Mutations in an antibody Fv against an Actinomycetes helix-turn-helix protein

The target is a helix-turn-helix protein from Actinomycetes, possibly a single domain of it: MVRLPLTPAQIEAGRRLGTHLRTARGDRDLASVAEAAGISPETLRKIETGRLPSPAFGTVVALSQALDIPLQELADTWRAASLAESA

The starting Fv, with each chain numbered sequentially: VH: EVTLKESGPALVKPTQTLTLTCTFSGFIFTNAQIAIGWIRQPPGKALEWLANISNHDKKNYNPSLKNRLTISKDTSKNQVVLTMTNMDPVDTATYYCARSIDGDIEVWGQGTMVTVSS VL: DIQMTQSPSSLSASVGDRVTITCLASEDIHALLAWYQQKPGKAPKLLIYAAEYLQSGVPSRFSGSGSGTDYTLTISSLQPEDFATYYCQQSLSSSLTFGGGTKVEIK

Computed backbone of the complex, before any changes:
Amino acid sequence: MVRLPLTPAQIEAGRRLGTHLRTARGDRDLASVAEAAGISPETLRKIETGRLPSPAFGTVVALSQALDIPLQELADTWRAASLAESA
Amino acid sequence: EVTLKESGPALVKPTQTLTLTCTFSGFIFTNAQIAIGWIRQPPGKALEWLANISNHDKKNYNPSLKNRLTISKDTSKNQVVLTMTNMDPVDTATYYCARSIDGDIEVWGQGTMVTVSS
Amino acid sequence: DIQMTQSPSSLSASVGDRVTITCLASEDIHALLAWYQQKPGKAPKLLIYAAEYLQSGVPSRFSGSGSGTDYTLTISSLQPEDFATYYCQQSLSSSLTFGGGTKVEIK
């Protein structure tokens, strides 16, 4: 099955999500947060840097819990690209 | 443009404490991704990481040298300071200040040579 | 503490050669590995981060690959300016460690 490529808007939303998650992680150890979220450190680093811009929803939920971020805040970050760009 | 400049003594006697200062410019120390730290290289030998410090004062040290090293920062002066106690001739090296983003060292100072000799 | 073992410690090559340098980690570092180039008398320069991504301004003849514990740096067609010492470095641990270096010399 061939999957459609992500749009530029989706790629940019993923970059915002990654930046939000990286900022929330702060000084916490990458490997420890990744373990708490049930993913590898490589996967978490890819998410944080936007190289994996559309992670599975379950992964986003697990990161929300591991970093103690309300899930709605991550959803708002994903959706906010057009508002931030128009400002 | 990001710049880093090392300063400190070129000569130190055995048992003395070395103090090195890194003066930085061209960026704002605003998130935990960014760390400033120190790497050394004895003449003709490999690079050895020593320590770094984040903007939130998270400090990391090379475990084999931890009891000899102290790192601190003064953001009002744009400075990071390393002290290393009980210097020995084997500590003769070039000492580099460096800025990293998540452990990737993208900006290096030019280095300062420190010789430990009686 | 994560040990990085680099091989070979030195090599001789001619301009135009394909050069491969190996870095082995003592444990899985999840591709959190960087490569540096250092010319005599100069500070190191970042070439590759996250095992495979080229730093801005680095020529495309440089590439990185690997996973788990095994990583390689490849220079597809060696140029005169590429004669230098190369270091790998892991960033999985907050205690960063470098490989022992690989000196690339003119044959």

Every structure and outcome here is a computed prediction, and none rests on a binding measurement.

Variant 1. VL H30I/Y49Q ranks far lower than the starting sequence, which remains the parent. In the parent, VL His30 in CDR-L1 lies against target Pro41 and Glu42, and framework VL Tyr49 hydrogen-bonds to target Arg51. The variant cannot be placed reliably on the target, so its contacts are unknown and neither mutation can be singled out.

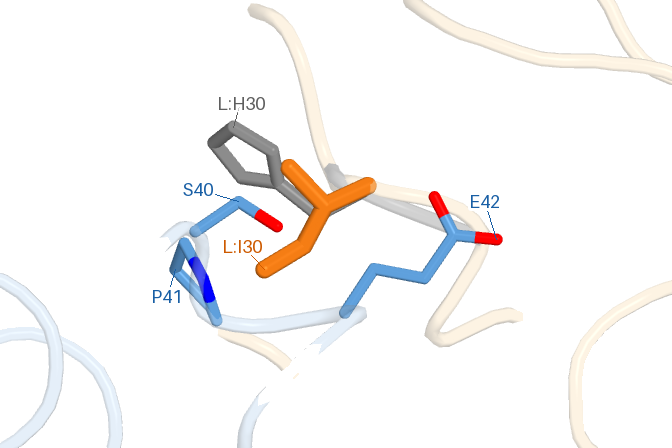
VL H30I on the parent's pose near target Ser40, Pro41 and Glu42, with the old side chain gray, the new one orange and target residues blue. Dashes in these pictures mark polar contacts in a single prediction; the text goes by what most predictions agree on, which may be fewer bonds.

Variant 2. With VH S54R, predicted affinity falls sharply. VH Ser54 in CDR-H2 hydrogen-bonds to Asp27 in a target loop. Arginine could in principle pair with that aspartate, yet no dependable binding mode emerges. The site probably suits the compact hydroxyl of serine, and opposite charge does not make up for a poor fit.

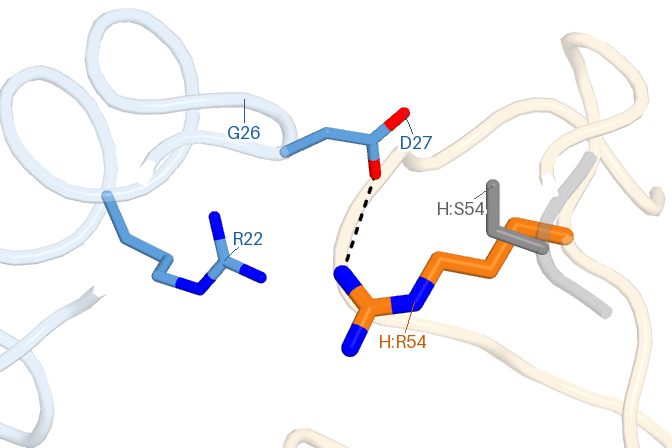
VH S54R with target Arg22, Gly26 and Asp27.

Variant 3. VH Q33D/VL A31E is computed to be highly unfavorable. In the parent, VH Gln33 rests against target Arg22 and VL Ala31 against target Glu42, while the variant has no settled placement. A larger, acidic side chain beside Glu42 may crowd or repel it, but the shortening of VH Gln33 could also contribute.

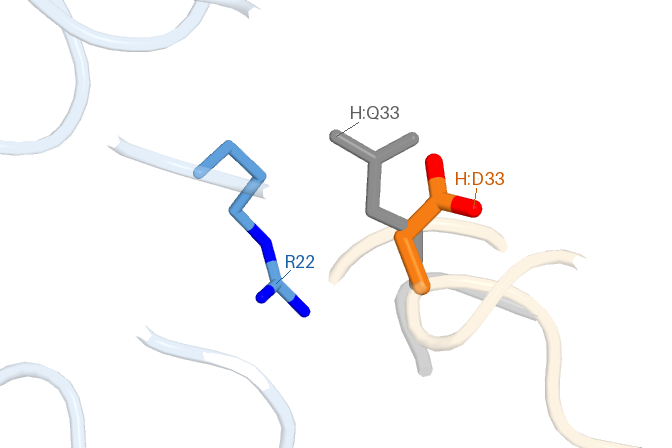
VH Q33D, overlaid on the parent's pose, beside target Arg22.

Variant 4. For VH S54K/D102T, predicted binding is much weaker. The parent's VH Asp102 in CDR-H3 forms salt bridges with three helical target residues, Arg22, Arg25 and Arg45. Threonine has no charge to offer this cluster, and lysine removes the VH Ser54 hydroxyl that bonds to target Asp27. Either loss could explain why no reliable complex is modelled.

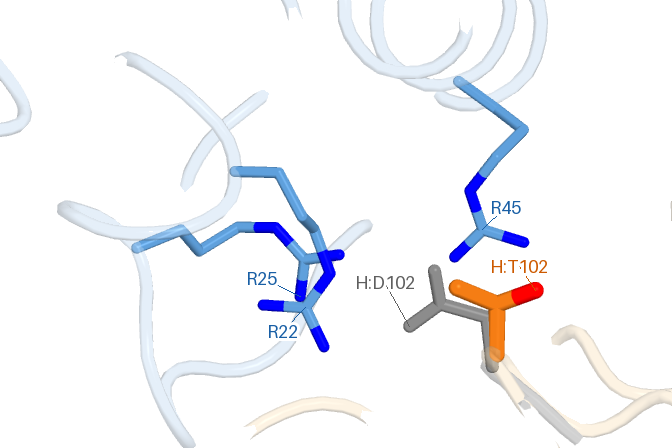
VH D102T on the parent's pose, with target Arg22, Arg25 and Arg45.

Variant 5. VH S54T/D102E is predicted to be severely damaging. Both mutations are conservative, keeping a hydroxyl for target Asp27 and a carboxylate for the target arginines, but the variant's position on the target is uncertain. This suggests that at least one site depends on side-chain shape as well as chemistry.

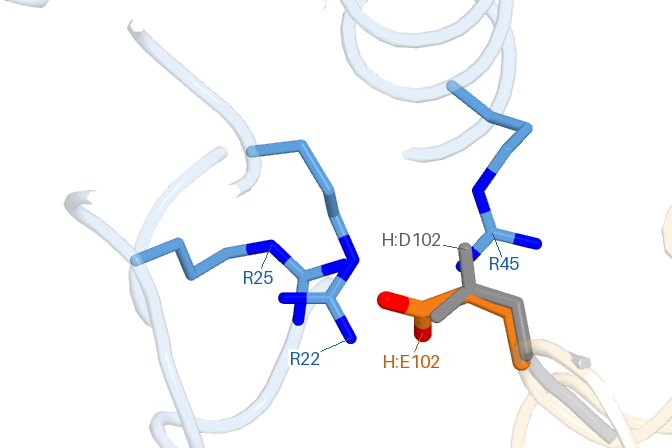
VH D102E superimposed on the parent's pose among target Arg22, Arg25 and Arg45.

Variant 6. VH D102E/VL H30V ranks far below the parent sequence. It lengthens the acid facing the target arginines and swaps the ring against target Pro41 and Glu42 for a small branched group. No trustworthy new contacts can be read. D102E is shared with variant 5, which makes it a suspect, although it has a partner mutation each time.

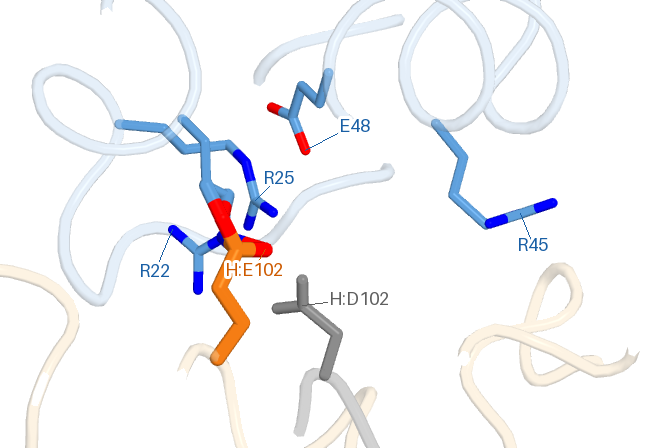
VH D102E with target Arg22, Arg25, Arg45 and Glu48.

Variant 7. With VL Y53E, predicted affinity rises. VL Tyr53 in CDR-L2 leans on Arg51 in a target loop, and glutamate keeps that contact while adding a salt bridge. The hydrogen bond from VL Tyr49 to the same arginine disappears, but the charge pair apparently outweighs it. This variant becomes the parent sequence.

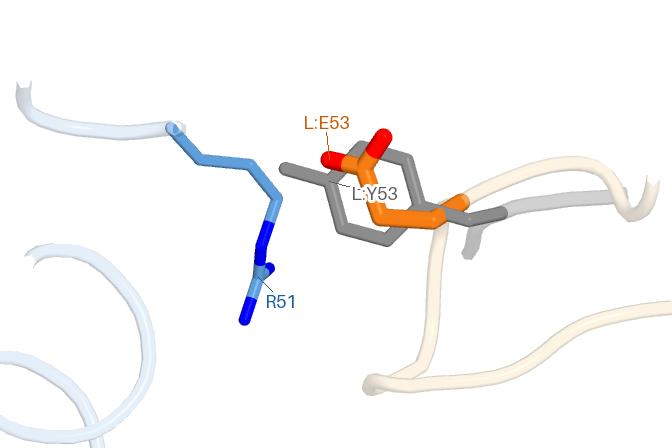
VL Y53E beside target Arg51.

Variant 8. VH A32R/VL H30W is computed to be strongly unfavorable. VH Ala32 in CDR-H1 fits against target Gly26, whereas arginine loses that contact and only grazes target Arg22, a like charge. VL Trp30 keeps the histidine's contact with target Pro41 and extends it to Ser40. The lost fit at Gly26 is a plausible cause, though the bulk of tryptophan cannot be excluded.

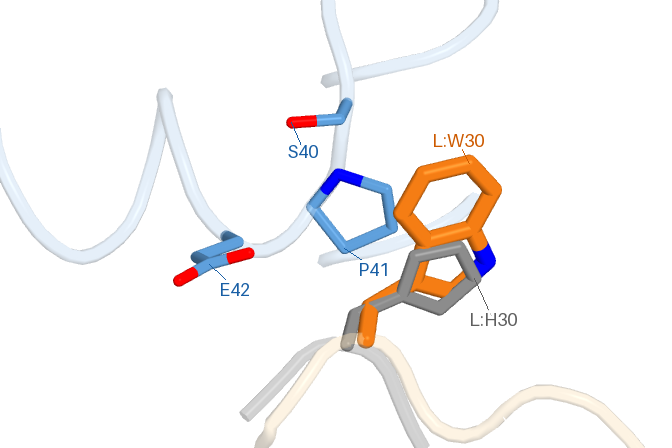
VL H30W with target Ser40, Pro41 and Glu42.

Variant 9. VL A31R makes predicted binding far weaker. Alanine sits against target Glu42, and arginine, despite its complementary charge, leaves the Fv without a credible placement. Together with the glutamate in variant 3, this suggests that the position has little room for a long side chain of either charge.

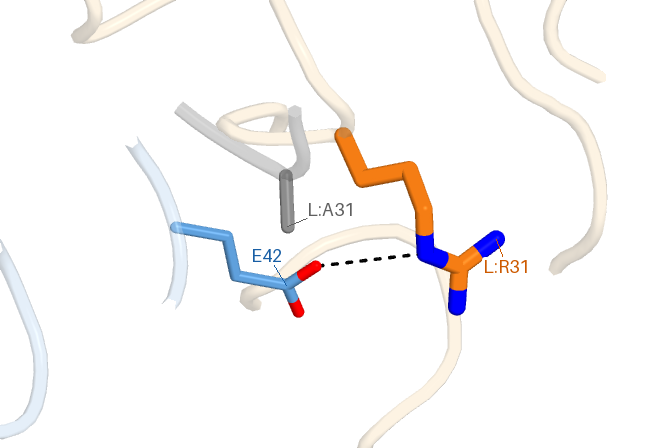
VL A31R beside target Glu42.

Variant 10. VH H56K is predicted to be tolerated, ranking about level with the parent sequence. VH His56 in CDR-H2 both touches and hydrogen-bonds to target Asp27. Lysine keeps only the packing, while a backbone hydrogen bond appears between VH Asp102 and target Arg45. The histidine's bond seems dispensable or compensated, and the parent is retained.

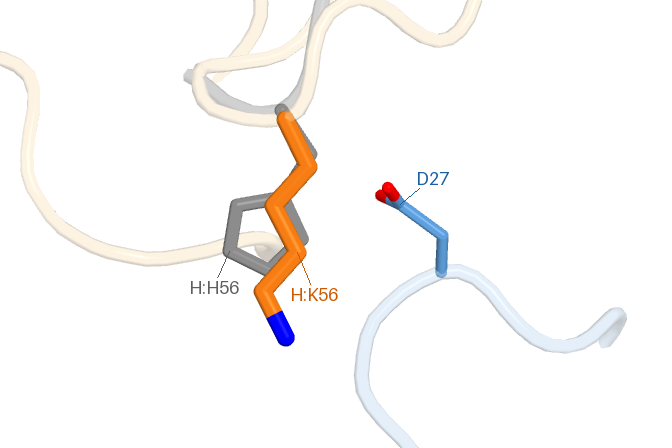
VH H56K beside target Asp27.

Variant 11. With VH H56R/D104G, predicted affinity falls steeply. In the parent, VH His56 engages target Asp27, but VH Asp104 in CDR-H3 has no consistent target contact. The variant's model is too uncertain for contacts to explain the result. Glycine might loosen the loop that carries VH Asp102.

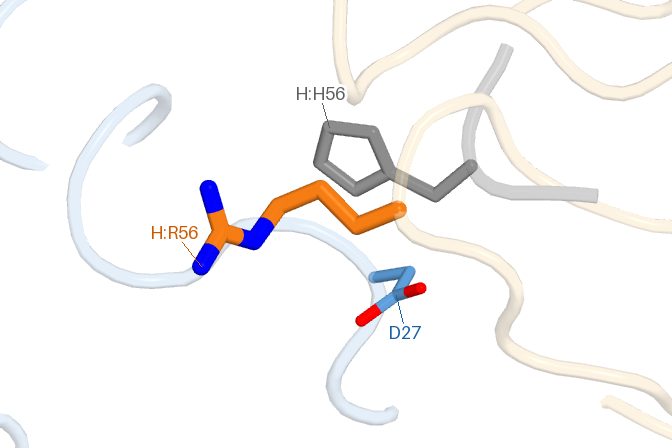
VH H56R beside target Asp27.

Variant 12. VH S54G/VL E53L ranks much lower. Leucine cannot form the salt bridge that VL Glu53 makes with target Arg51, and glycine removes a serine side chain that, in this parent, only brushes target Asp27. No clear binding mode remains. The lost charge pair is a likely factor, perhaps alongside a more flexible CDR-H2.

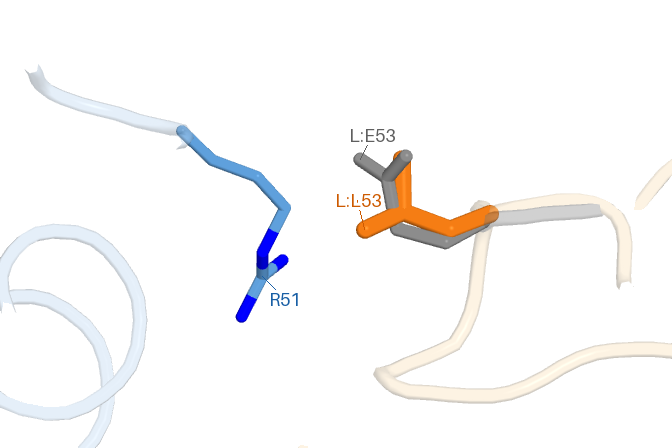
VL E53L, overlaid on the parent's pose, with target Arg51.

Variant 13. VH A35R/H56R is predicted to be advantageous and becomes the parent sequence. VH Ala35 has no steady contact, whereas arginine reaches the backbone of target Asp27 with a hydrogen bond. VH Arg56 lies against Asp27 without the histidine's hydrogen bond. Nearby, VH Ser54 now presses on Asp27, and VH Lys58 bonds to its backbone and forms a salt bridge with target Asp29. Packing is lost between VH Asp102 and target Arg45, and between VL Glu53 and target Arg51. Added positive charge plausibly suits this acidic loop, though neither mutation is tested alone. Since VH Arg56 is acceptable here, suspicion in variant 11 shifts toward D104G.

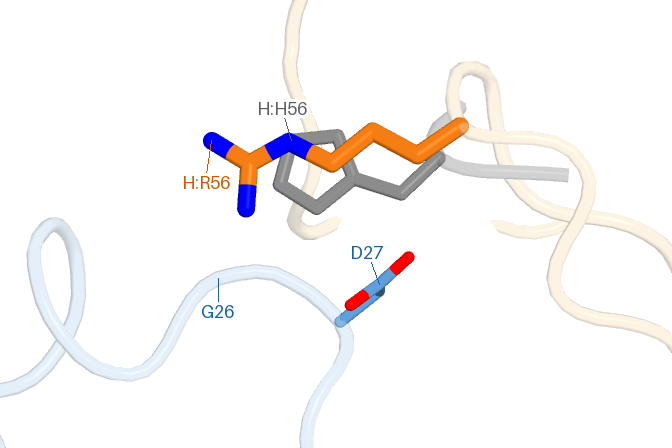
VH H56R near target Gly26 and Asp27, with the earlier binder laid onto the variant's pose.

Variant 14. For VH I28S/VL Y49Q, predicted binding is stronger, and both mutations are carried forward. VH position 28 has no steady target contact before or after, and VL position 49 only skims target Arg45 with either side chain. The changes lie elsewhere: VL Ala50 now meets Arg45, and VL Glu53 gains a salt bridge to it and again rests on target Arg51. VH Asp104 loses the salt bridge it makes to Arg45 in the parent. Removing the tyrosine ring may let CDR-L2 settle closer, but an indirect effect of VH Ser28 is also possible. The result points toward VL H30I as the trouble in variant 1, although the parents differ.

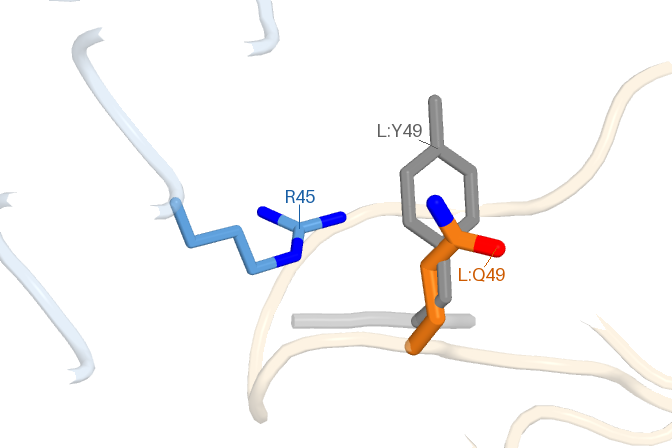
VL Y49Q beside target Arg45.

Variant 15. VL S94N ranks lower, so the parent sequence stands. VL Ser94 in CDR-L3 hardly reaches target Asp29, while asparagine hydrogen-bonds to it. VH Asp104 regains its salt bridge with target Arg45, but VH Arg56 loses its packing against target Asp27. The contacts do not clearly explain the decline, and added polar bonds evidently need not raise predicted affinity.

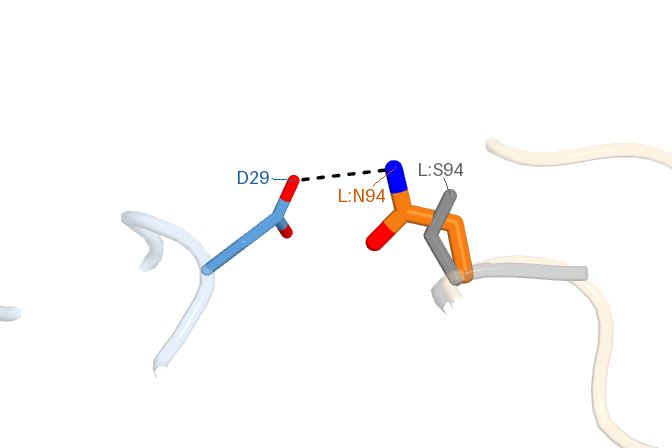
VL S94N beside target Asp29.

The best design overall is variant 14, which carries VH I28S/A35R/H56R and VL Y49Q/Y53E. It ranks far higher than the start, and its interface is modelled with confidence.

Its sequence: VH: EVTLKESGPALVKPTQTLTLTCTFSGFSFTNAQIRIGWIRQPPGKALEWLANISNRDKKNYNPSLKNRLTISKDTSKNQVVLTMTNMDPVDTATYYCARSIDGDIEVWGQGTMVTVSS VL: DIQMTQSPSSLSASVGDRVTITCLASEDIHALLAWYQQKPGKAPKLLIQAAEELQSGVPSRFSGSGSGTDYTLTISSLQPEDFATYYCQQSLSSSLTFGGGTKVEIK

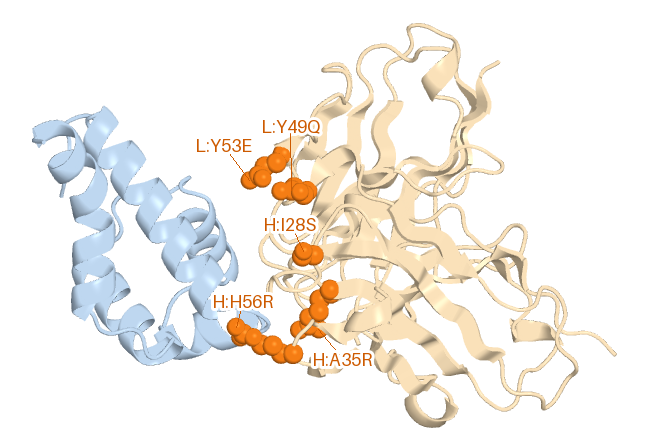
The final complex, with the target pale blue, the binder pale orange and side chains that differ from the start as orange spheres.

The predictions favor a binder that matches two oppositely charged regions of this target. The target's arginines call for acids: in the final model VH Asp102 pairs with Arg22 and Arg25, despite lying near target Glu48, and VL Glu53 pairs with Arg45 and Arg51. The glutamate is the only gain isolated by a single mutation. The target's acidic loop at Asp27 and Asp29 suits the basic VH Arg35, Arg56 and Lys58, together with the small hydroxyl of VH Ser54.

Close packing completes the modelled interface. VH Ala32 meets target Gly26, VH Gln33 meets target Arg22, and VL Ala50 meets target Arg45. VL His30 and Leu92 cover target Pro41, and VL Leu32 lies on target Leu30.

The predictions disfavor arginine at VH 54 and VL 31, even with a target acid nearby, which argues for keeping both positions small. On the less certain evidence of paired mutations, they also discourage enlarging VH Ala32, replacing VH Asp102 or VL His30, removing the charge of VL Glu53, and placing glycine at VH 104.